# Designing a nanobody against a bacterial response regulator

The target was a bacterial response regulator, or one domain of it. The site examined here combined several helices with neighboring loops, a largely hydrophobic surface interspersed with polar and acidic groups.

Target sequence: MTKRILIAEDDLMSSEMLATFARGKGYEVVAVLDGVELLTMLAEQQFDVIITDLMMATLDGASATEIMRMLEITTPVIALTALSADEIELVKDKFIKVYQKPCDFNALFECVSLLTGEAA

Starting nanobody: QVQLQESGGGSVQPGGSLTLSCAASGYTDDIILMGWFRQAPGKENEGVAAILTLIPLTTYADSVKGRFTISRDNAKDTVYLRMNSLKPEDTAIYYCASKLKNGSILKLFDYWGQGTQVTVSS

A model of the two together, with the target as the first chain:
């Protein structure tokens, strides 16, 4: 059964690189540009893992994740962000894992495989 | 900048009803989330209900589900909390809060009202 990843990333090149890597690993991928689109997609469809940037226009990934919890959506959320280590400390408890950009996609997708039960 | 003004608080007997209002003014087109919080004496602030402005999603704390209803009047930039079947445990200062587009990543809500007292006692 194909596992589905929702990606929220407002930089289109970064989003496409991440989505292409995920599809190469055998995942279905939906990509959105901000936290409002993230929440809209979650209201309409189910996903196995969410990967979100934190700094996005309109609604940031940390706020979107808090709203998800208020909506009782329990999907695991991985943050992939350019924030500094100190800034990450302030928000990391909202996420199952936080990766700092630039991120080794092999490490990121090893985490995804553990969360989805897929072979790496 | 956004200013939030709560109204509608007061005293009622158990089982009674109240409706709180939160009027937003200023740059209200940027508001994407409005919520109600409450703080009882000696207790931490807790979320009660919230409503998104850009998509039709609402949420409620378990303790108020089925009794409270949050709604929004798009034309007036006003959010309401209709509180039915009130219990003494609902006694608290109720605060309205808002989240703006491009707001803080560190805290969900950017602006808060001054609060309105709700007292439920026999």
């Amino acid at each position: 059964m194909t596992k589905r990843i929702l990606i929220a990333e407002d930089d289109l090149m970064s989003s496409e690189m991440l989505a292409t890597f995920a599809r190469g690993k055998g995942y279905e991928v939906v990509a959105v540009l901000d936290g409002v689109e993230l929440l809209t997609m979650l209201a309409e469809q189910q996903f196995d893992v969410i990967i979100t940037d934190l700094m996005m226009a309109t609604l940031d990934g940390a706020s979107a994740t808090e709203i998800m919890r208020m909506l009782e959506i329990t999907t695991p959320v991985i943050a992939l962000t350019a924030l500094s280590a100190d800034e990450i400390e302030l928000v990391k408890d909202k996420f199952i894992k936080v990766y700092q950009k630039p991120c080794d996609f092999n490490a990121l997708f090893e985490c995804v495989s553990l969360l989805t039960g897929e072979a790496a | 900048q956004v200013q939030l003004q709560e109204s509608g608080g007061g005293s009622v007997q158990p089982g009674g009803s109240l409706t709180l209002s939160c009027a937003a003014s200023g740059y209200t087109d940027d508001i994407i989330l409005m919520g109600w919080f409450r703080q009882a004496p000696g207790k931490e602030n807790e979320g009660v209900a919230a409503i998104l402005t850009l998509i039709p999603l609402t949420t409620y704390a378990d303790s108020v589900k089925g009794r409270f209803t949050i709604s929004r009047d798009n034309a007036k930039d006003t959010v309401y909390l209709r509180m039915n079947s009130l219990k003494p445990e609902d006694t608290a200062i109720y605060y309205c809060a808002s989240k703006l587009k491009n707001g803080s990543i560190l805290k969900l809500f950017d602006y808060w009202g001054q609060g309105t007292q709700v007292t439920v006692s026999s």

All structures and binding effects described here were computed, and none was measured in the laboratory. Numbering runs sequentially along each chain, without an antibody scheme. Target residues are labeled as such, and all others belong to the binder.

At the start, the binder's CDR2 loop lay against target V36, L39, T40 and A43 and the helix bearing target I67, M70 and L71. CDR3 extended from target T58 and D60 to target L90, with CDR1 adding hydrophobic contacts. Each step modified the best design so far.

## Step 1. L33P/A50P/K99R

L33P/A50P/K99R was a probable impairment of binding. In CDR1, P33 lost the leucine's contact with target I67. R99 in CDR3 kept the salt bridge to target D60 and the hydrogen bond to target S63, adding contact with target L59. Although P50 in CDR2 reached target M70, T59 lost its hold on that residue, and framework K65 lost its salt bridge to target E72. The prolines may have distorted the backbone.

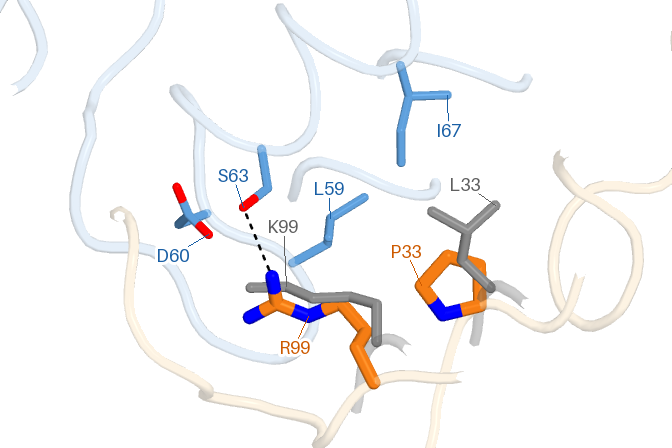
K99R and L33P near target L59, D60, S63 and I67, with old side chains gray, new ones orange and target residues blue. In every panel, a dashed line is a polar contact in that particular model; the discussion ignores those that don't recur across predictions.

## Step 2. L57V/N102H/I105Q/L108R

Given L57V/N102H/I105Q/L108R, the variant was expected to fall far short of the starting design. No reliable binding geometry emerged. In CDR3, I105 had rested on target L54, D60 and A62, and L108 on target S63, E66 and I67. Polar replacements plausibly weakened this packing, though the other substitutions could also have contributed.

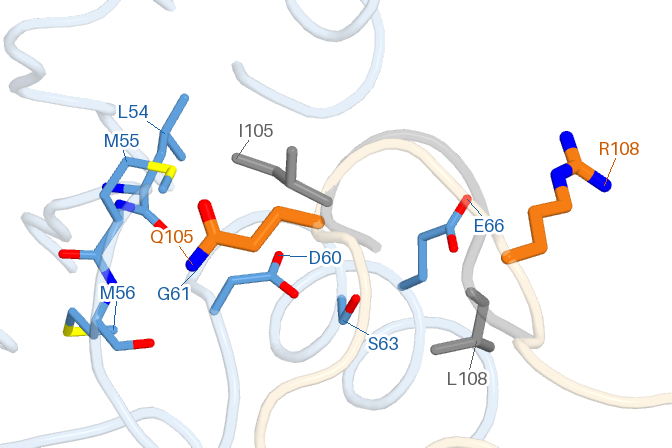
I105Q and L108R laid onto the earlier design's pose, near target L54, D60, S63 and E66.

## Step 3. I55Q/L57V/K101S

With I55Q/L57V/K101S, the complex was predicted to form far less readily. The binder could not be placed with confidence. In CDR2, I55 had covered target L39 and T40, and L57 target A43 and L71, while K101 in CDR3 had leaned on target T58. Each replacement offered less nonpolar surface, a possible cause.

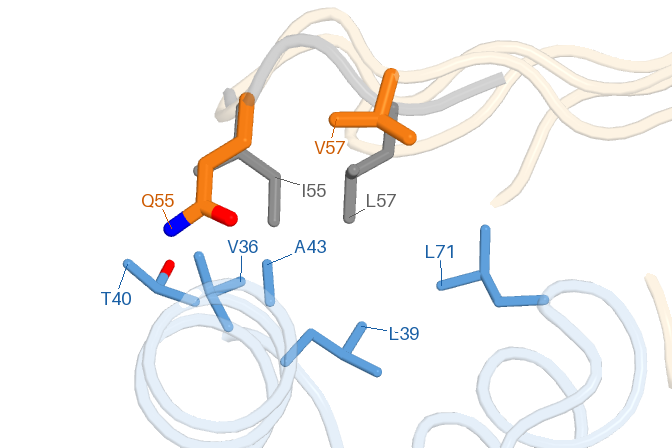
I55Q and L57V laid onto the earlier design's pose, near target L39, T40, A43 and L71.

## Step 4. L33F/L54R/I55V

The L33F/L54R/I55V variant was modeled as binding worse. F33 added target M70 to its contact with target I67. However, R54 gave up the leucine's contact with target V36, and the shorter V55 kept target T40 but lost target L39. Thinner coverage by CDR2 may have outweighed the added packing.

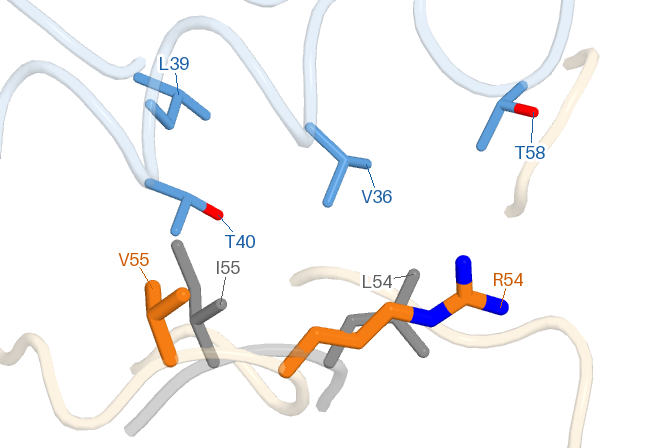
I55V and L54R near target V36, L39, T40 and T58.

## Step 5. L57W/T58F/N102Y

For L57W/T58F/N102Y, the computed verdict was a loss. W57 retained target L71 but not target A43, and neighboring F58 found no stable partner. N102 had hydrogen-bonded to the backbone of target T58, whereas Y102 merely lay against target A57. Aromatic bulk apparently did not compensate for the lost interactions.

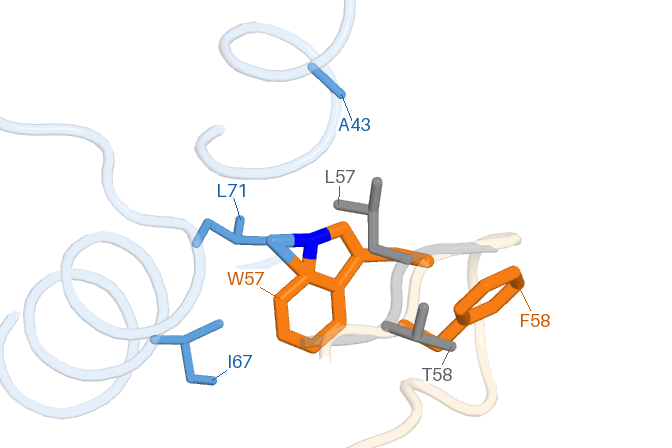
L57W and T58F near target A43, I67 and L71.

## Step 6. T59R/N102T/L106A

Against the target, T59R/N102T/L106A made for a much worse predicted binder. R59 in CDR2 moved its packing and backbone-directed hydrogen bond from target M70 to target L71. T102 lost the bonds to target T58, and A106 in CDR3 still met target L90, but with a much smaller side chain. Both ends of the CDR3 contact were probably loosened.

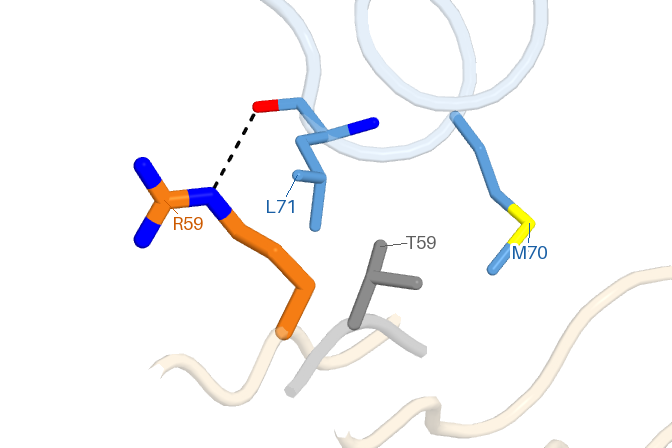
T59R beside target M70 and L71.

## Step 7. L57R/S104D/L108A

L57R/S104D/L108A was a probable severe impairment. The model gave no dependable arrangement of the chains. Arginine introduced charge where L57 had met hydrophobic residues, and alanine removed most of the side chain that had covered target I67. S104 had only grazed target D60, but an aspartate there might have been repelled.

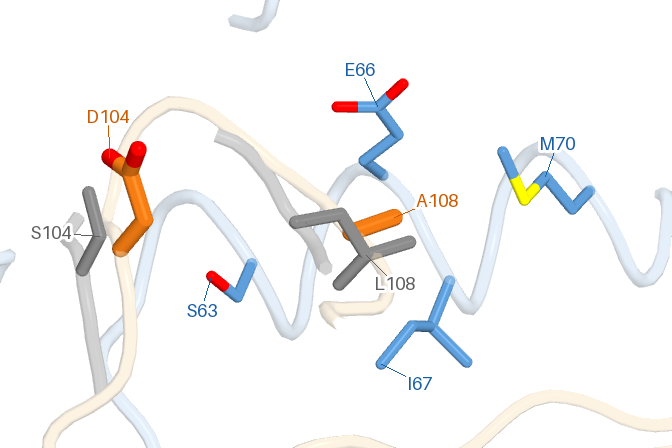
L108A and S104D near target S63, E66, I67 and M70.

## Step 8. K101L/I105V/L106N

Given K101L/I105V/L106N, binding was expected to fall well below that of the starting design. The complex was too uncertain for contacts to be assigned. Leucine replaced the lysine beside target T58, valine shortened the side chain near target L54, and asparagine replaced the partner of target L90. That polar amide seemed a poor match for a leucine.

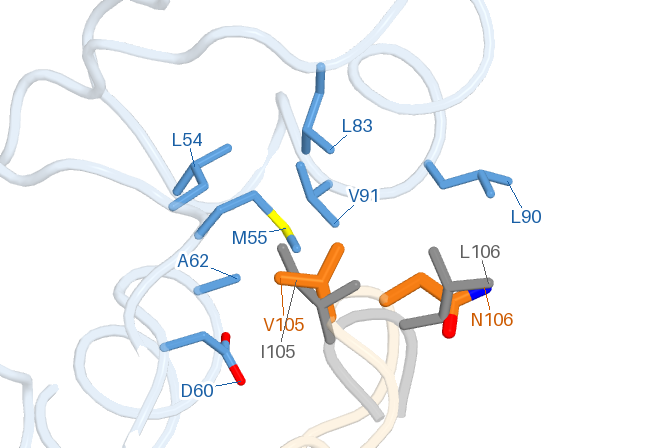
I105V and L106N near target L54, D60, A62 and L90.

## Step 9. I55L/L100Y/N102S

After I55L/L100Y/N102S, the complex was predicted to form less readily. L55 preserved the contacts with target L39 and T40, and Y100 in CDR3 made no lasting contact. S102 kept the backbone-to-backbone hydrogen bond with target T58 but lost the additional bond to that backbone, suggesting a role for the asparagine side chain.

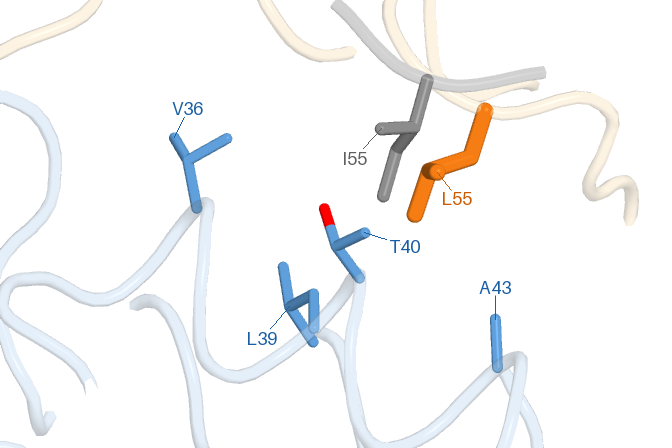
I55L near target V36, L39, T40 and A43.

## Step 10. L52F/I55Y/K101N/L108M

The L52F/I55Y/K101N/L108M variant was modeled as binding far worse. No credible placement was obtained. L52 in CDR2 and L108 had both touched target I67, and I55 had covered target L39. Their replacements were still largely hydrophobic, so shape may have mattered, but no contacts were available to confirm this.

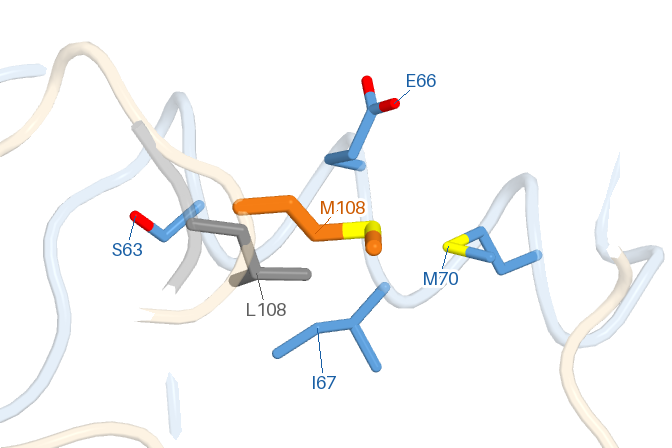
L108M near target S63, E66, I67 and M70.

## Step 11. L54T/T59Y/L106F

For L54T/T59Y/L106F, the computed verdict was a gain. Where L106 had touched only target L90, F106 also reached target E87 and V91. Y59 stayed on target M70 without the threonine's hydrogen bond, and T54 maintained contact with target V36. Broader aromatic packing was a plausible explanation, although no substitution was tested alone. This variant became the best design so far.

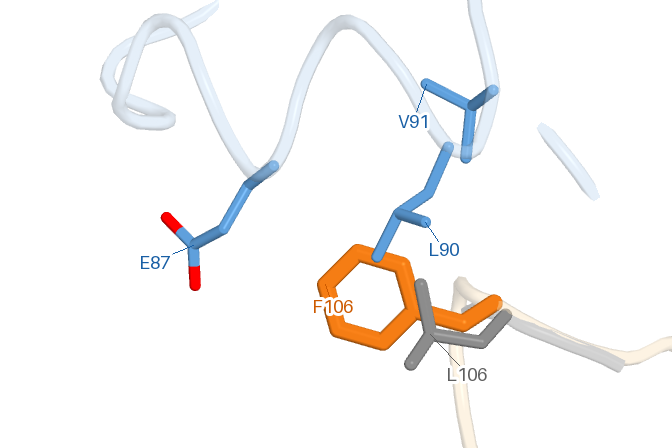
L106F against target E87, L90 and V91.

## Step 12. L100K/G103E/K107R

Against the target, L100K/G103E/K107R made for a much poorer predicted binder. These CDR3 positions barely engaged the target before or after, and although T54 lost target V36, the contacts did not explain so large a decline. Replacing G103 may have restricted the loop or brought negative charge too near target D60.

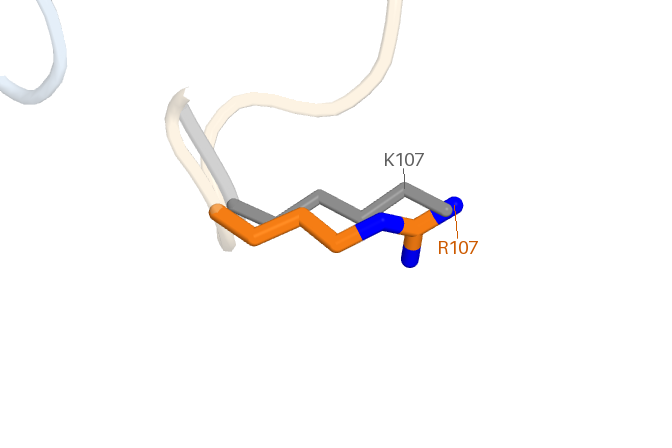
K107R, with no target residue close enough to be drawn.

## Step 13. Y59D/I105R/K107Y

Y59D/I105R/K107Y was a probable major setback for binding. The position of the binder became uncertain. Y59 had covered target M70, and I105 by then lay against target D60 and L83, while K107 was peripheral. Charged replacements at the two packing positions probably suited their nonpolar neighbors poorly.

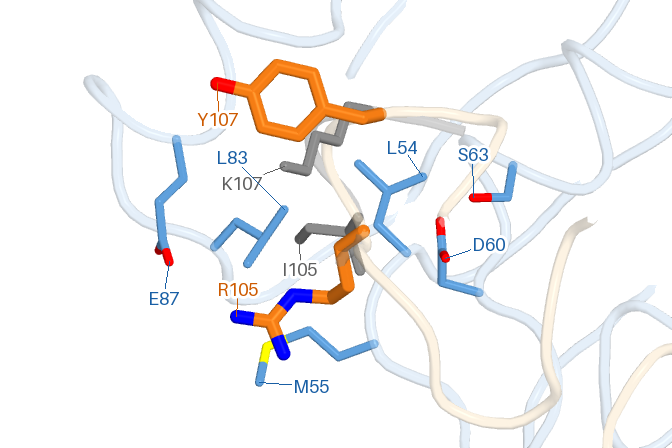
I105R and K107Y near target M55, D60, S63 and L83.

## Step 14. Y59T/I105F/F106L

Given Y59T/I105F/F106L, the variant was expected to bind less well than the best design so far. T59 recovered its hydrogen bond to the backbone of target M70, and F105 added target M55 and V91 to its contacts. L106, however, lost target E87 and V91. A ring at 105 apparently could not replace those at 59 and 106.

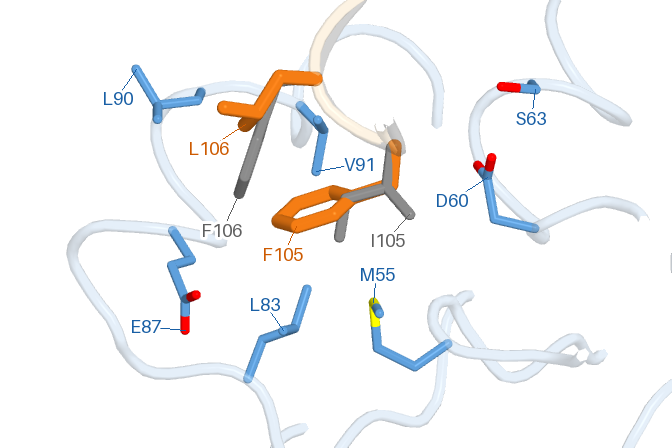
I105F and F106L near target M55, L83, E87, L90 and V91.

## Step 15. L33F/N102E/G103D

With L33F/N102E/G103D, the complex was predicted to form much less readily. F33 again spanned target I67 and M70. E102 touched target A57 but kept only the backbone-to-backbone bond with target T58, and D103 remained at the fringe of target D60. Added negative charge near that aspartate was a likely liability, consistent with step 12.

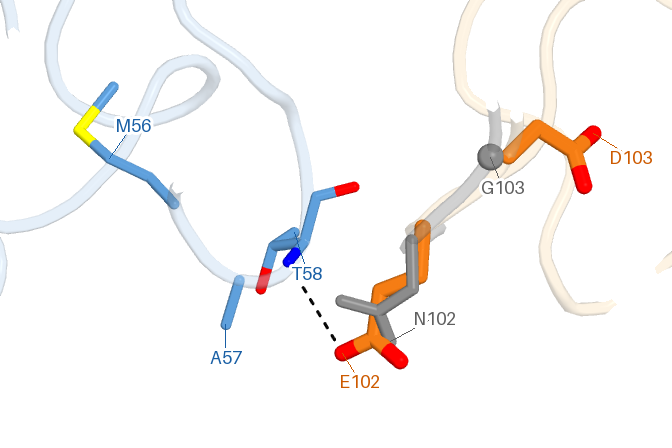
N102E and G103D near target M56, A57 and T58.

## Step 16. Y59W/K107S/D110E

The Y59W/K107S/D110E variant was modeled as binding better. W59 packed against target L71 as well as target M70 and hydrogen-bonded to the latter's backbone. In CDR3, S107 only brushed target S63, and E110 made no steady contact. The indole, both a broad surface and a hydrogen-bond donor, was thus the likeliest contributor, even as L33 and T54 lost their contacts. All three substitutions were carried forward.

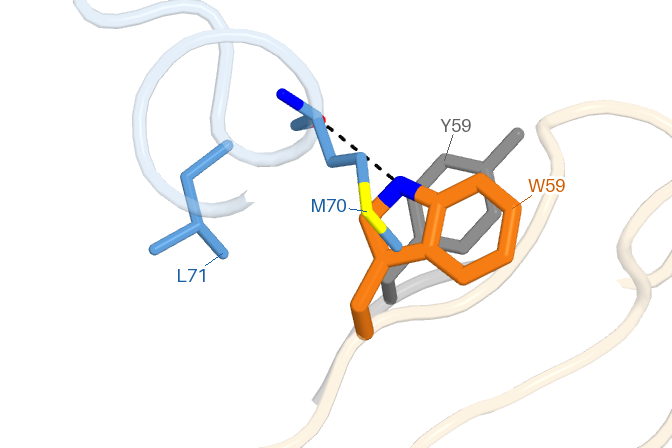
Y59W against target M70 and L71.

## Step 17. I55L/K101N/S104T/F106D

For I55L/K101N/S104T/F106D, the computed verdict was a large loss. L55 settled against target V36 and T40, and T104 remained peripheral. N101 gained a hydrogen bond to the backbone of target T58, but N102 lost its own. D106 kept only target L90, giving up target E87 and V91. A carboxylate was probably ill suited to this hydrophobic patch with its acidic edge.

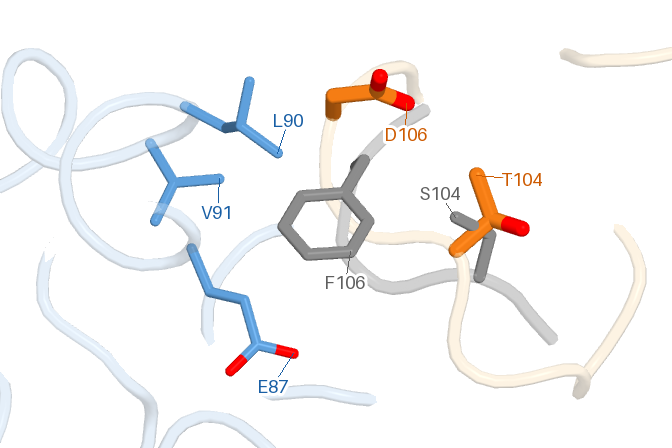
F106D and S104T near target E87, L90 and V91.

## Step 18. I32V/A50V/T54L/I105P

Against the target, I32V/A50V/T54L/I105P made for a better predicted binder. V50 packed against target M70, which alanine had barely reached, and L54 regained target V36. P105 kept target M55 and D60, while F106 took over its contact with target L83. V32 in CDR1 loosened from target V36 and T58, but L33 returned to target I67. Fuller packing and a stiffer CDR3 may both have helped, and the substitutions were retained.

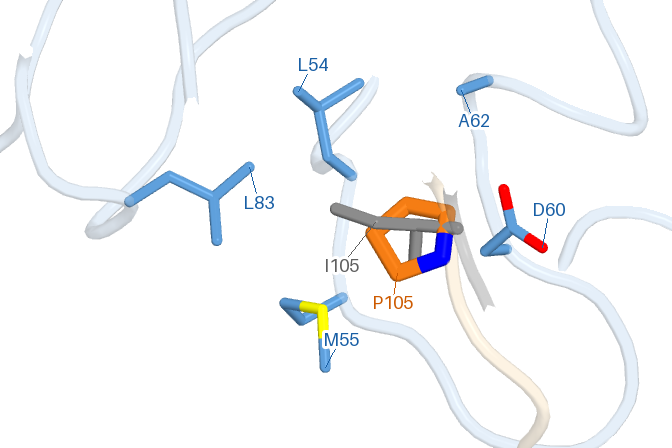
I105P near target L54, M55, D60, A62 and L83.

## The final design

Step 18 gave the best design overall, with a confidently modeled interface and far better predicted binding than the start. Its net changes were I32V/A50V/T59W/I105P/L106F/K107S/D110E.

Final sequence: QVQLQESGGGSVQPGGSLTLSCAASGYTDDIVLMGWFRQAPGKENEGVAVILTLIPLTWYADSVKGRFTISRDNAKDTVYLRMNSLKPEDTAIYYCASKLKNGSPFSLFEYWGQGTQVTVSS

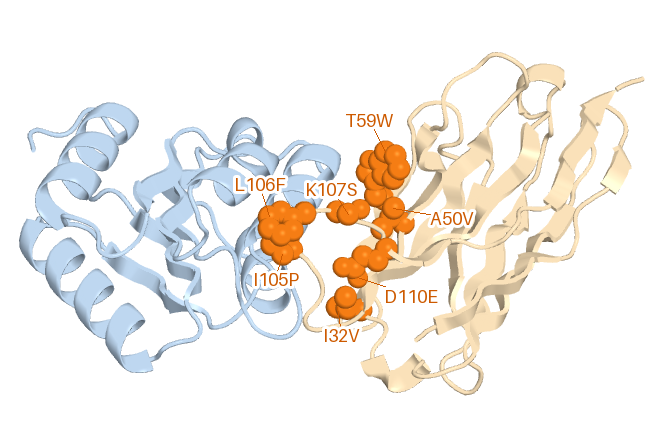
The final complex, with the target pale blue, the binder pale orange and side chains that differ from the start as orange spheres.

## What the target wants from a binder

Because substitutions came in groups, the preferences of individual positions remain inferences. The predictions favored two aromatic anchors: W59 on target M70 and L71, and F106 on target L83, E87, L90 and V91. Around them, they favored aliphatic side chains, with L33 and L108 on target I67, V50 on target M70, L54 and I55 on target V36, and L57 on target L39 and L71. Compact P105 suited the loop bearing target M55 and D60.

The favored polar contacts were the salt bridge from K99 to target D60, its hydrogen bond to target S63, and the bonds from N102 to the backbone of target T58, supported by K101 packing alongside. Every variant that replaced L57, N102 or L108 was predicted to bind worse. The predictions also argued against charges at the packing positions, acidic residues at 102 to 104 near target D60, and small or polar side chains at 106.